Engineer: The target is a DUF424 family protein from a Candidatus Woesearchaeota archaeon: MNFIVAQKQGPHGIILIVTDKDLIGHLFSEGNKQLDLTKEFYHGEEKNKEQVKSILGQAQHLHVTGKHAVALGIEQNLIDPKRILWVQQVPHAEVVME

The starting nanobody, numbered sequentially, is: QVQLQESGGGLVQAGGSLRLSCAASGNTSSINAMGWYRQAPGKERELVAGIKSGGSTKYADSVKGRFTISRDNAKNTVYLQMNSLKPEDTAVYYCAVNLSRFWSFDIGFGYWGQGTQVTVSS

Predicted starting complex, target first:
């Protein structure tokens, strides 16, 4: 599984945005919740799992979207499973690192 | 879960004013950005104005100078003062909130209100 990875400079350091590749360009809605992956925020470079693992620790702020991206964040002990947000079975999590 | 309650829409003559309100309730501690989008018939929903908890604002070019967004953080309420209204401002106006701690309206996850109709007659 490959990911789309964006990196942005935020006020508190690097923001890393990791999204399952097959979700990019899609809009998910459930009730009053919306997850819109058509936004330029999610546009980035394609990277494999090992490339993503090598850079996850550098981020001050992490956005992960999709079953595989969230699972990777859990494997790296960065994401609390109880704080995952779901829209149409698509998981999303945001983490602020110390 | 976050619920949004909009109010203040209606019918007004061109040149007139309206004030929209949107109160957020539920698990509101994570709300960073609040704002307004609008959708006219046959058009895509567009950002009108947004405001972050720190006070930073963003406006669509078409409303700059006429519309003012503000928020009351203690009440989790966002307001849109709409002055000098034009017929082209006619749309359903949606309140939206975003839970991201660092950025507001470029992030695709959020909660939306049901919308309130604003109609500006010539």

Analyst: All structures here are models, and every effect on binding is predicted rather than measured.

Engineer: What does F109M+G110R in CDR3 do?

Analyst: It scores far above the start and becomes the template. Arg110 keeps glycine's backbone hydrogen bond with target Gln34, adding a salt bridge to Glu94, hydrogen bonds to Tyr42 and His92, and packing on Leu35, Leu85 and His92. Met109 gives up phenylalanine's hydrophobic contacts, and binder Gly108 loses its bond to target Asp36. Arginine seems to take over the surface Phe109 covered, though neither change is isolated.

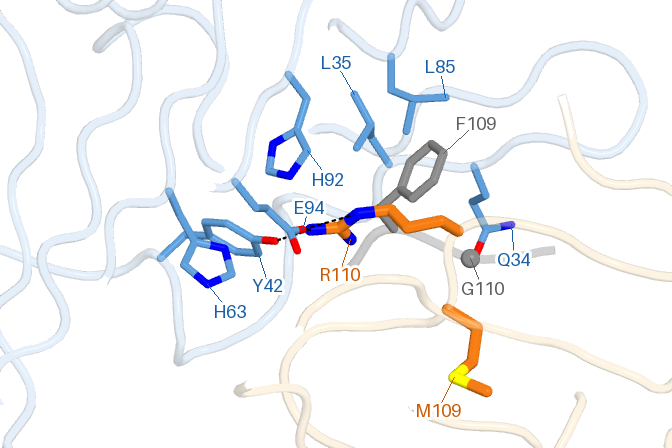
F109M+G110R near target Gln34, Leu35 and Glu94, with old side chains gray, new ones orange and target residues blue. The close-ups each come from a single predicted structure, whose polar contacts are dashed; the description keeps to bonds found in a majority of the models.

Engineer: What about Y111E, next along the loop?

Analyst: It is a far poorer predicted binder. Tyr111 lies against target Lys33, and with glutamate no reliable pose emerges. An opposite charge apparently cannot replace the ring's packing against lysine.

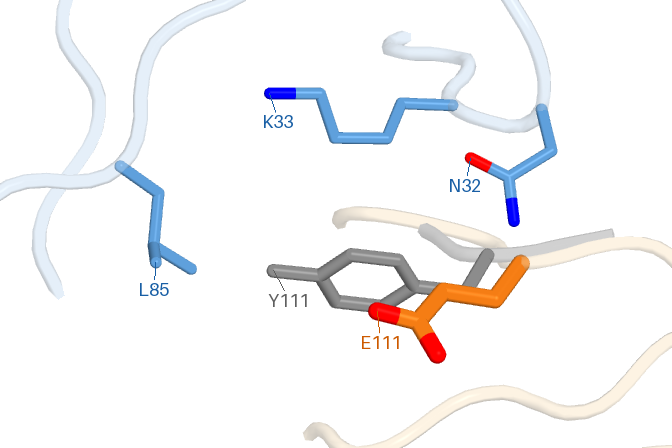
Y111E beside target Asn32, Lys33 and Leu85.

Engineer: And I107D+Y111T?

Analyst: The variant scores far below the template and has no dependable placement. Ile107's contact with target Phe41 and Tyr111's with Lys33 both rely on sizeable side chains, so either smaller, polar replacement could be responsible.

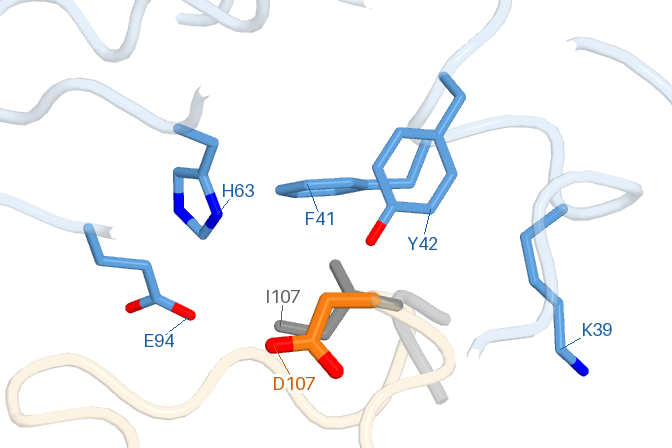
I107D near target Phe41, Tyr42 and His63.

Engineer: How does D106W+Y111R fare?

Analyst: It is far inferior by the score, and the model cannot settle on a pose. Asp106 only brushes target Lys39 and Phe41. Arg111 would put a positive charge by target Lys33, but the bulky tryptophan may also contribute.

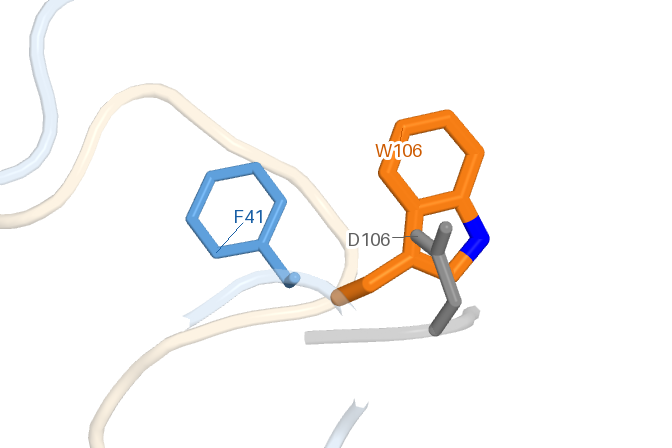
D106W near target Phe41, overlaid on the template's pose.

Engineer: What comes of R101K+R110E?

Analyst: The modelled interaction gets weaker. Lys101, like the arginine, makes only glancing contact. Glu110 retains the backbone bond to target Gln34 and packing on Leu85, but loses arginine's other contacts and brings negative charge toward Glu94. Binder Phe102 also trades target Ile15 for Val96.

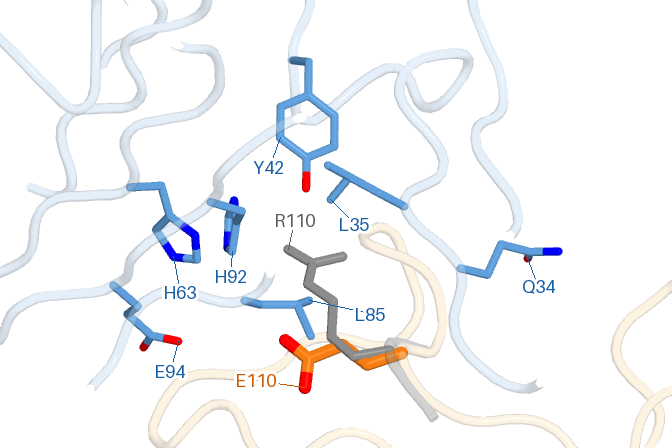
R110E near target Gln34, Leu85 and Glu94.

Engineer: And S100V+R110M?

Analyst: That is expected to hurt greatly. Val100 packs on target His63 and Glu94 but cannot make serine's hydrogen bond to Glu94. Met110 still touches Leu85 and His92, without arginine's polar side-chain bonds. Both side-chain links to that carboxylate disappear, which may explain the drop.

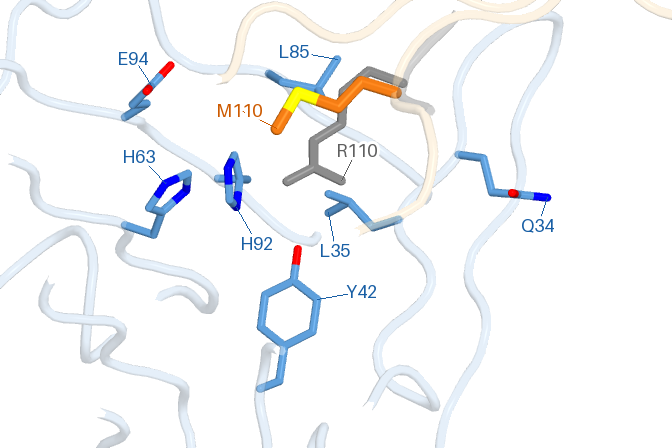
R110M near target Leu85, His92 and Glu94.

Engineer: What does R110F do alone?

Analyst: It scores below the template. Phe110 keeps only the backbone bond to target Gln34, and the pose shifts, bringing binder Arg101 near the like-charged target Arg83. This partly polar site may accommodate a large nonpolar ring poorly.

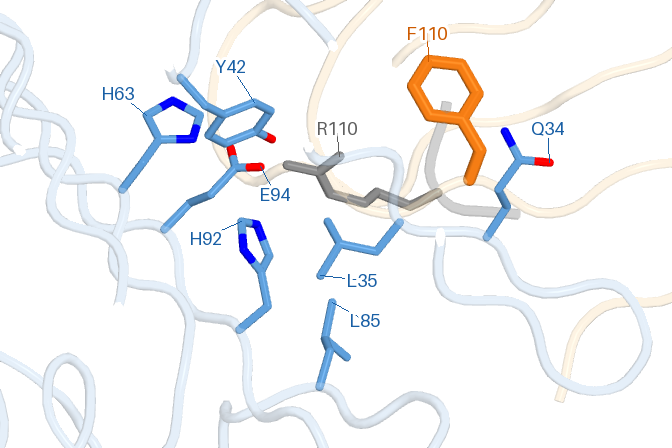
R110F near target Gln34, Leu35 and Tyr42.

Engineer: What about I107W?

Analyst: It is far inferior by the score. Trp107 extends from target Phe41 to Tyr42 and His63, while binder Arg110 loses its contacts with Leu35, Tyr42 and Leu85. The larger ring probably displaces its neighbour, costing more than it adds.

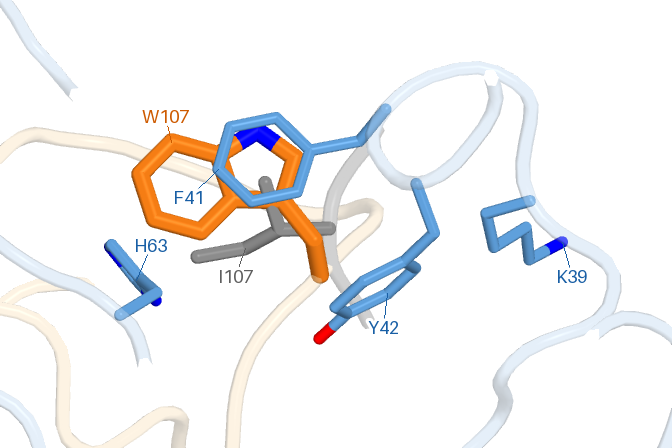
I107W beside target Phe41, Tyr42 and His63.

Engineer: And R110E by itself?

Analyst: It is a poorer predicted binder. Again only the contacts with target Gln34 and Leu85 survive, although binder Arg101 gains a backbone bond to Glu94. Glutamate alone is thus enough to cause a decline, plausibly through repulsion from Glu94.

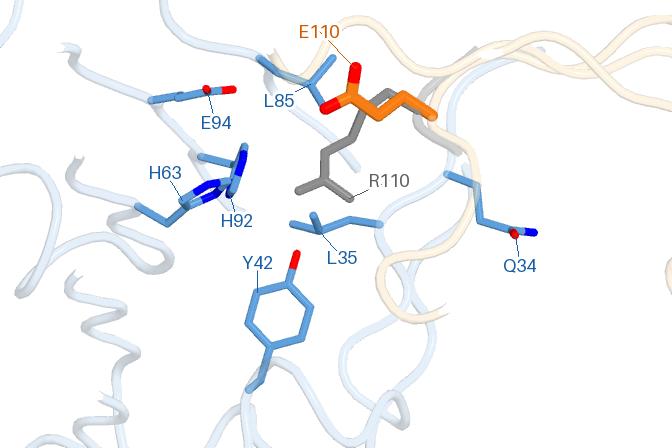
R110E among target Tyr42, His92 and Glu94.

Engineer: How does F102H+D106H compare?

Analyst: The modelled interaction weakens. Phe102 rests on target His12, Ile15 and His61, whereas His102 contacts just His61, adding a hydrogen bond there. His106 stays as peripheral as aspartate, so lost hydrophobic coverage at 102 is the likelier cause.

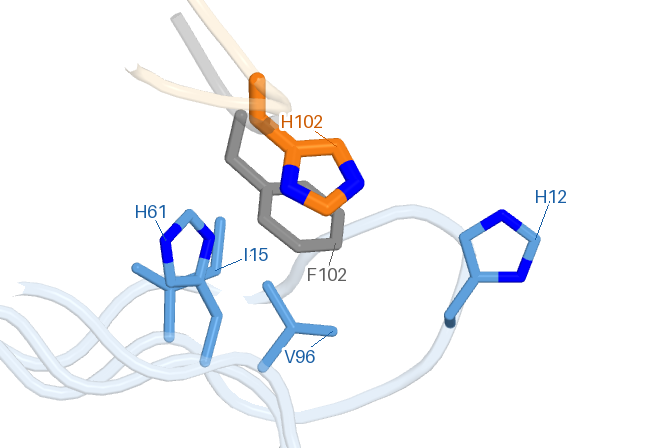
F102H near target His12, Ile15 and His61.

Engineer: And F102M?

Analyst: It scores about level, so the template stays. Methionine loses target His12 but keeps Ile15 and His61, suggesting that a sizeable hydrophobic side chain matters more here than an aromatic ring.

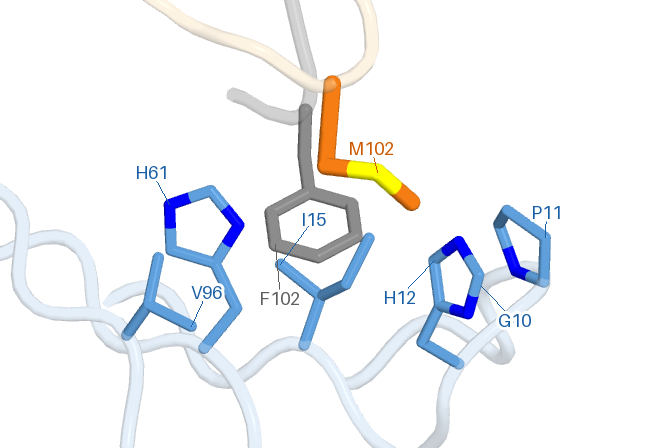
F102M near target His12, Ile15 and His61.

Engineer: What happens with M109K?

Analyst: It scores far below the template, with no trustworthy pose. Met109 merely grazes target Gln34, so its contacts do not explain this. The charge might disturb how the loop folds.

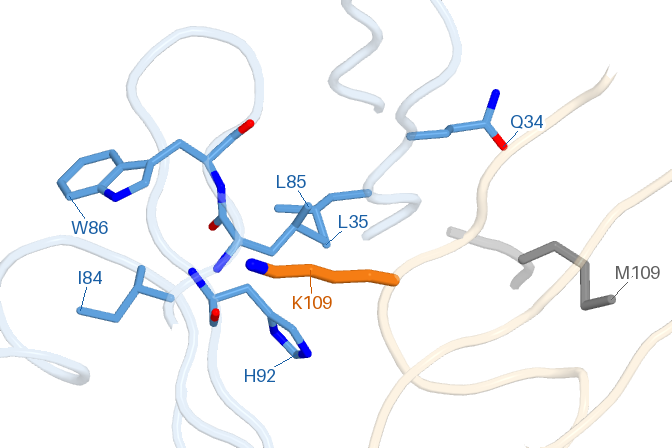
M109K near target Gln34, Leu35 and Leu85, overlaid on the template's pose.

Engineer: And D106E+R110G?

Analyst: The pair is expected to hurt badly, leaving the placement uncertain. Glu106 lengthens a peripheral acid, while Gly110 removes the side chain spanning target Leu35 to Glu94. The starting design also has glycine there, but alongside Phe109, which may compensate.

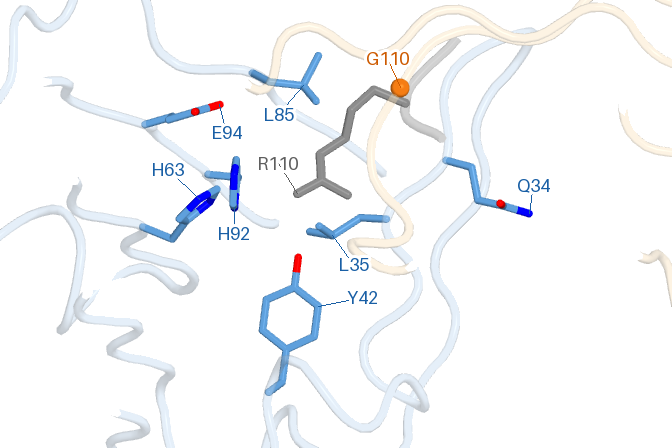
R110G near target Leu35, Leu85 and Glu94.

Engineer: What about R110H?

Analyst: It is superior by the score and becomes the template. His110 keeps just the backbone bond to target Gln34 and packing on Leu85, so the salt bridge is dispensable. Elsewhere, binder Arg101 gains a backbone bond to target Glu94, and binder Trp103 settles on Ile15 and Phe41. Glu110 makes the same direct contacts as histidine, so the gain may come from a compact, largely neutral ring letting the loop seat better.

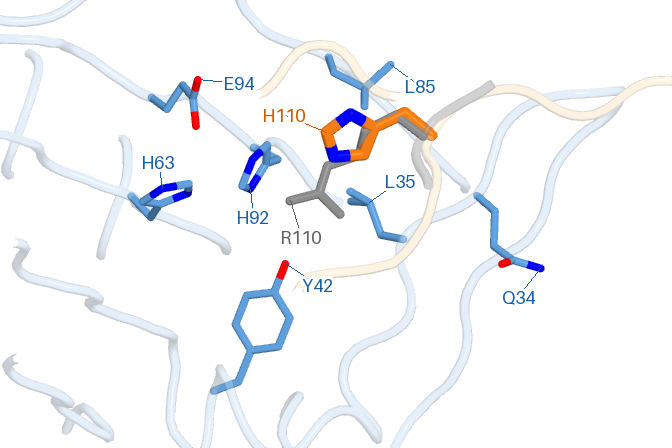
R110H near target Gln34, Leu85 and Glu94.

Engineer: How does R101P+M109F do?

Analyst: The modelled interaction gets much weaker. Pro101 still touches target Val96 but loses the backbone bond to Glu94, consistent with proline having no amide hydrogen. Phe109 only skims Gln34, without recovering its original packing, and binder Trp103 leaves target Ile15 and Phe41.

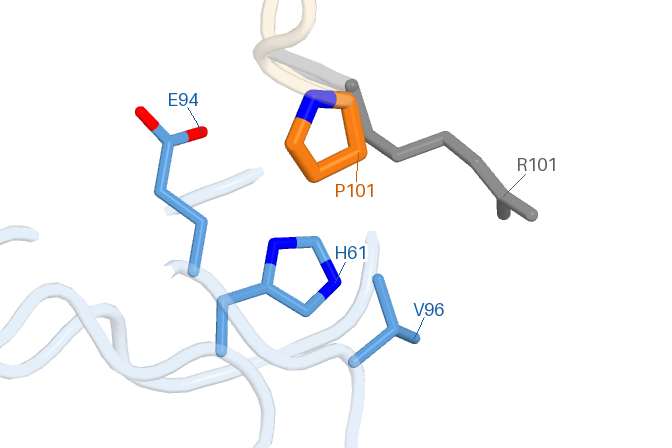
R101P near target His61, Glu94 and Val96.

Engineer: And R101Y+W103D?

Analyst: It is a far better predicted binder and the new template. Tyr101 preserves the backbone bond to target Glu94 and packs on both Glu94 and Val96. Asp103 makes no lasting contact, giving up tryptophan's hold on Ile15 and Phe41, but binder Phe102 now reaches Phe41. The tyrosine ring may cover the target's strand better, though the two changes cannot be separated.

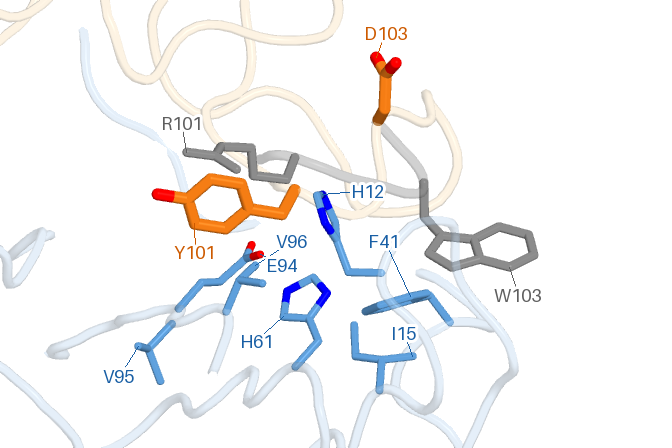
R101Y+W103D near target Ile15, Phe41, Glu94 and Val96.

Engineer: What does Y101V+Y111D do?

Analyst: It scores far below the template, and no convincing pose forms. It removes one ring from target Glu94 and Val96, and another from Lys33 and Leu85. Either loss could matter.

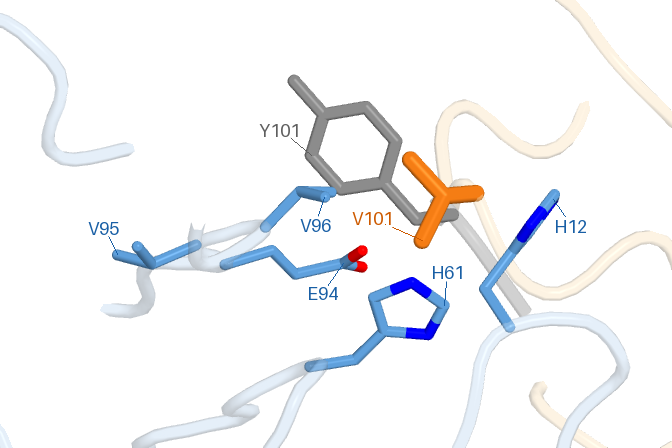
Y101V near target His61, Glu94 and Val96.

Engineer: And F105Q+Y111D?

Analyst: It is far inferior by the score, also without a reliable pose. Phe105 has no persistent target contact, though it might support the loop. Suspicion falls on losing Tyr111 from target Lys33 and Leu85, since every variant replacing it behaves this way.

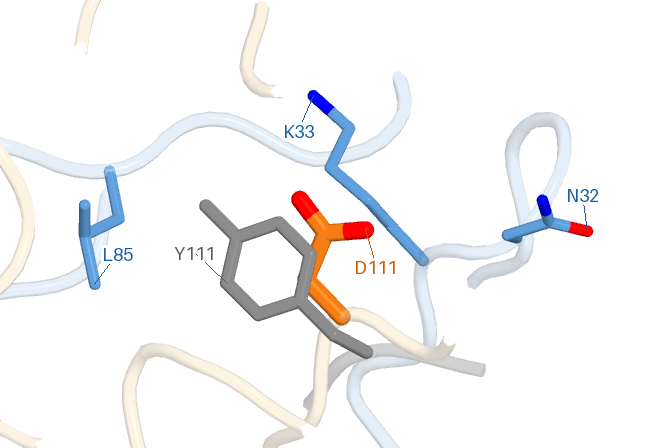
Y111D beside target Asn32, Lys33 and Leu85.

Engineer: What about S100T+I107S?

Analyst: It is expected to hurt. Thr100 keeps the hydrogen bond to target Glu94 and adds packing there. Ser107 still touches Phe41 and keeps the backbone bond to Tyr42. The contacts give no clear explanation, although serine offers Phe41 less hydrophobic surface.

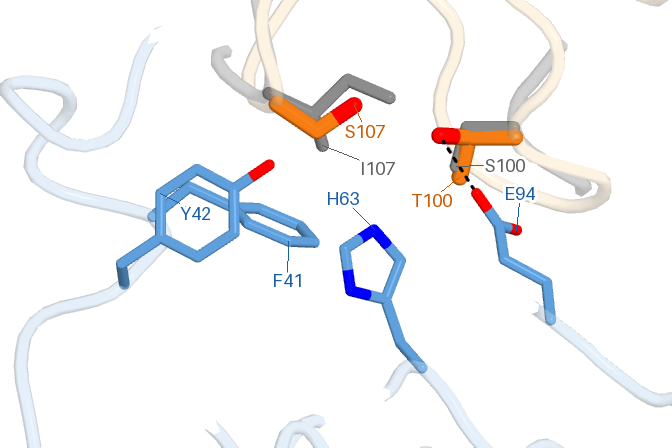
S100T+I107S near target Phe41, Tyr42 and Glu94.

Engineer: Which design comes out best overall?

Analyst: The one carrying R101Y+W103D+F109M+G110H, which scores far above the start and has a confidently modelled interface: QVQLQESGGGLVQAGGSLRLSCAASGNTSSINAMGWYRQAPGKERELVAGIKSGGSTKYADSVKGRFTISRDNAKNTVYLQMNSLKPEDTAVYYCAVNLSYFDSFDIGMHYWGQGTQVTVSS

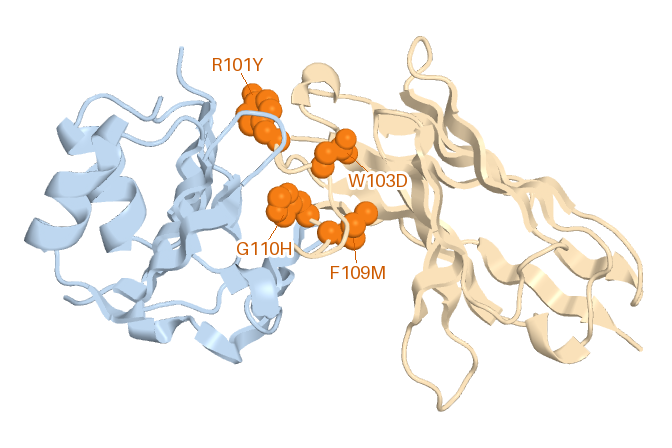
The final complex, with the target pale blue, the binder pale orange and side chains that differ from the start as orange spheres.

Engineer: What does this target want from a binder?

Analyst: The predictions favor backbone hydrogen bonds flanked by well-fitted side chains. Binder positions 110 and 112 pair with the backbone of target Gln34 and Asn32, with framework Val2 also bonding to Asn32. Between them, Tyr111 covers target Lys33 and Leu85 and looks the hardest residue to replace. At 110, histidine does best and arginine next, both polar and able to donate hydrogen bonds.

Around target Glu94, the models favor serine's hydroxyl at binder position 100 and tyrosine, with its backbone amide available, at 101. Position 102 suits a sizeable hydrophobic residue against target Ile15, and 107 a medium one such as isoleucine against Phe41. Position 103 need not touch the target.

The predictions argue against replacing Tyr111, and against tryptophan at 107, lysine at 109, glutamate or phenylalanine at 110, and probably proline at 101. Extra contacts at one position seem worthwhile only when the rest of the loop stays well seated.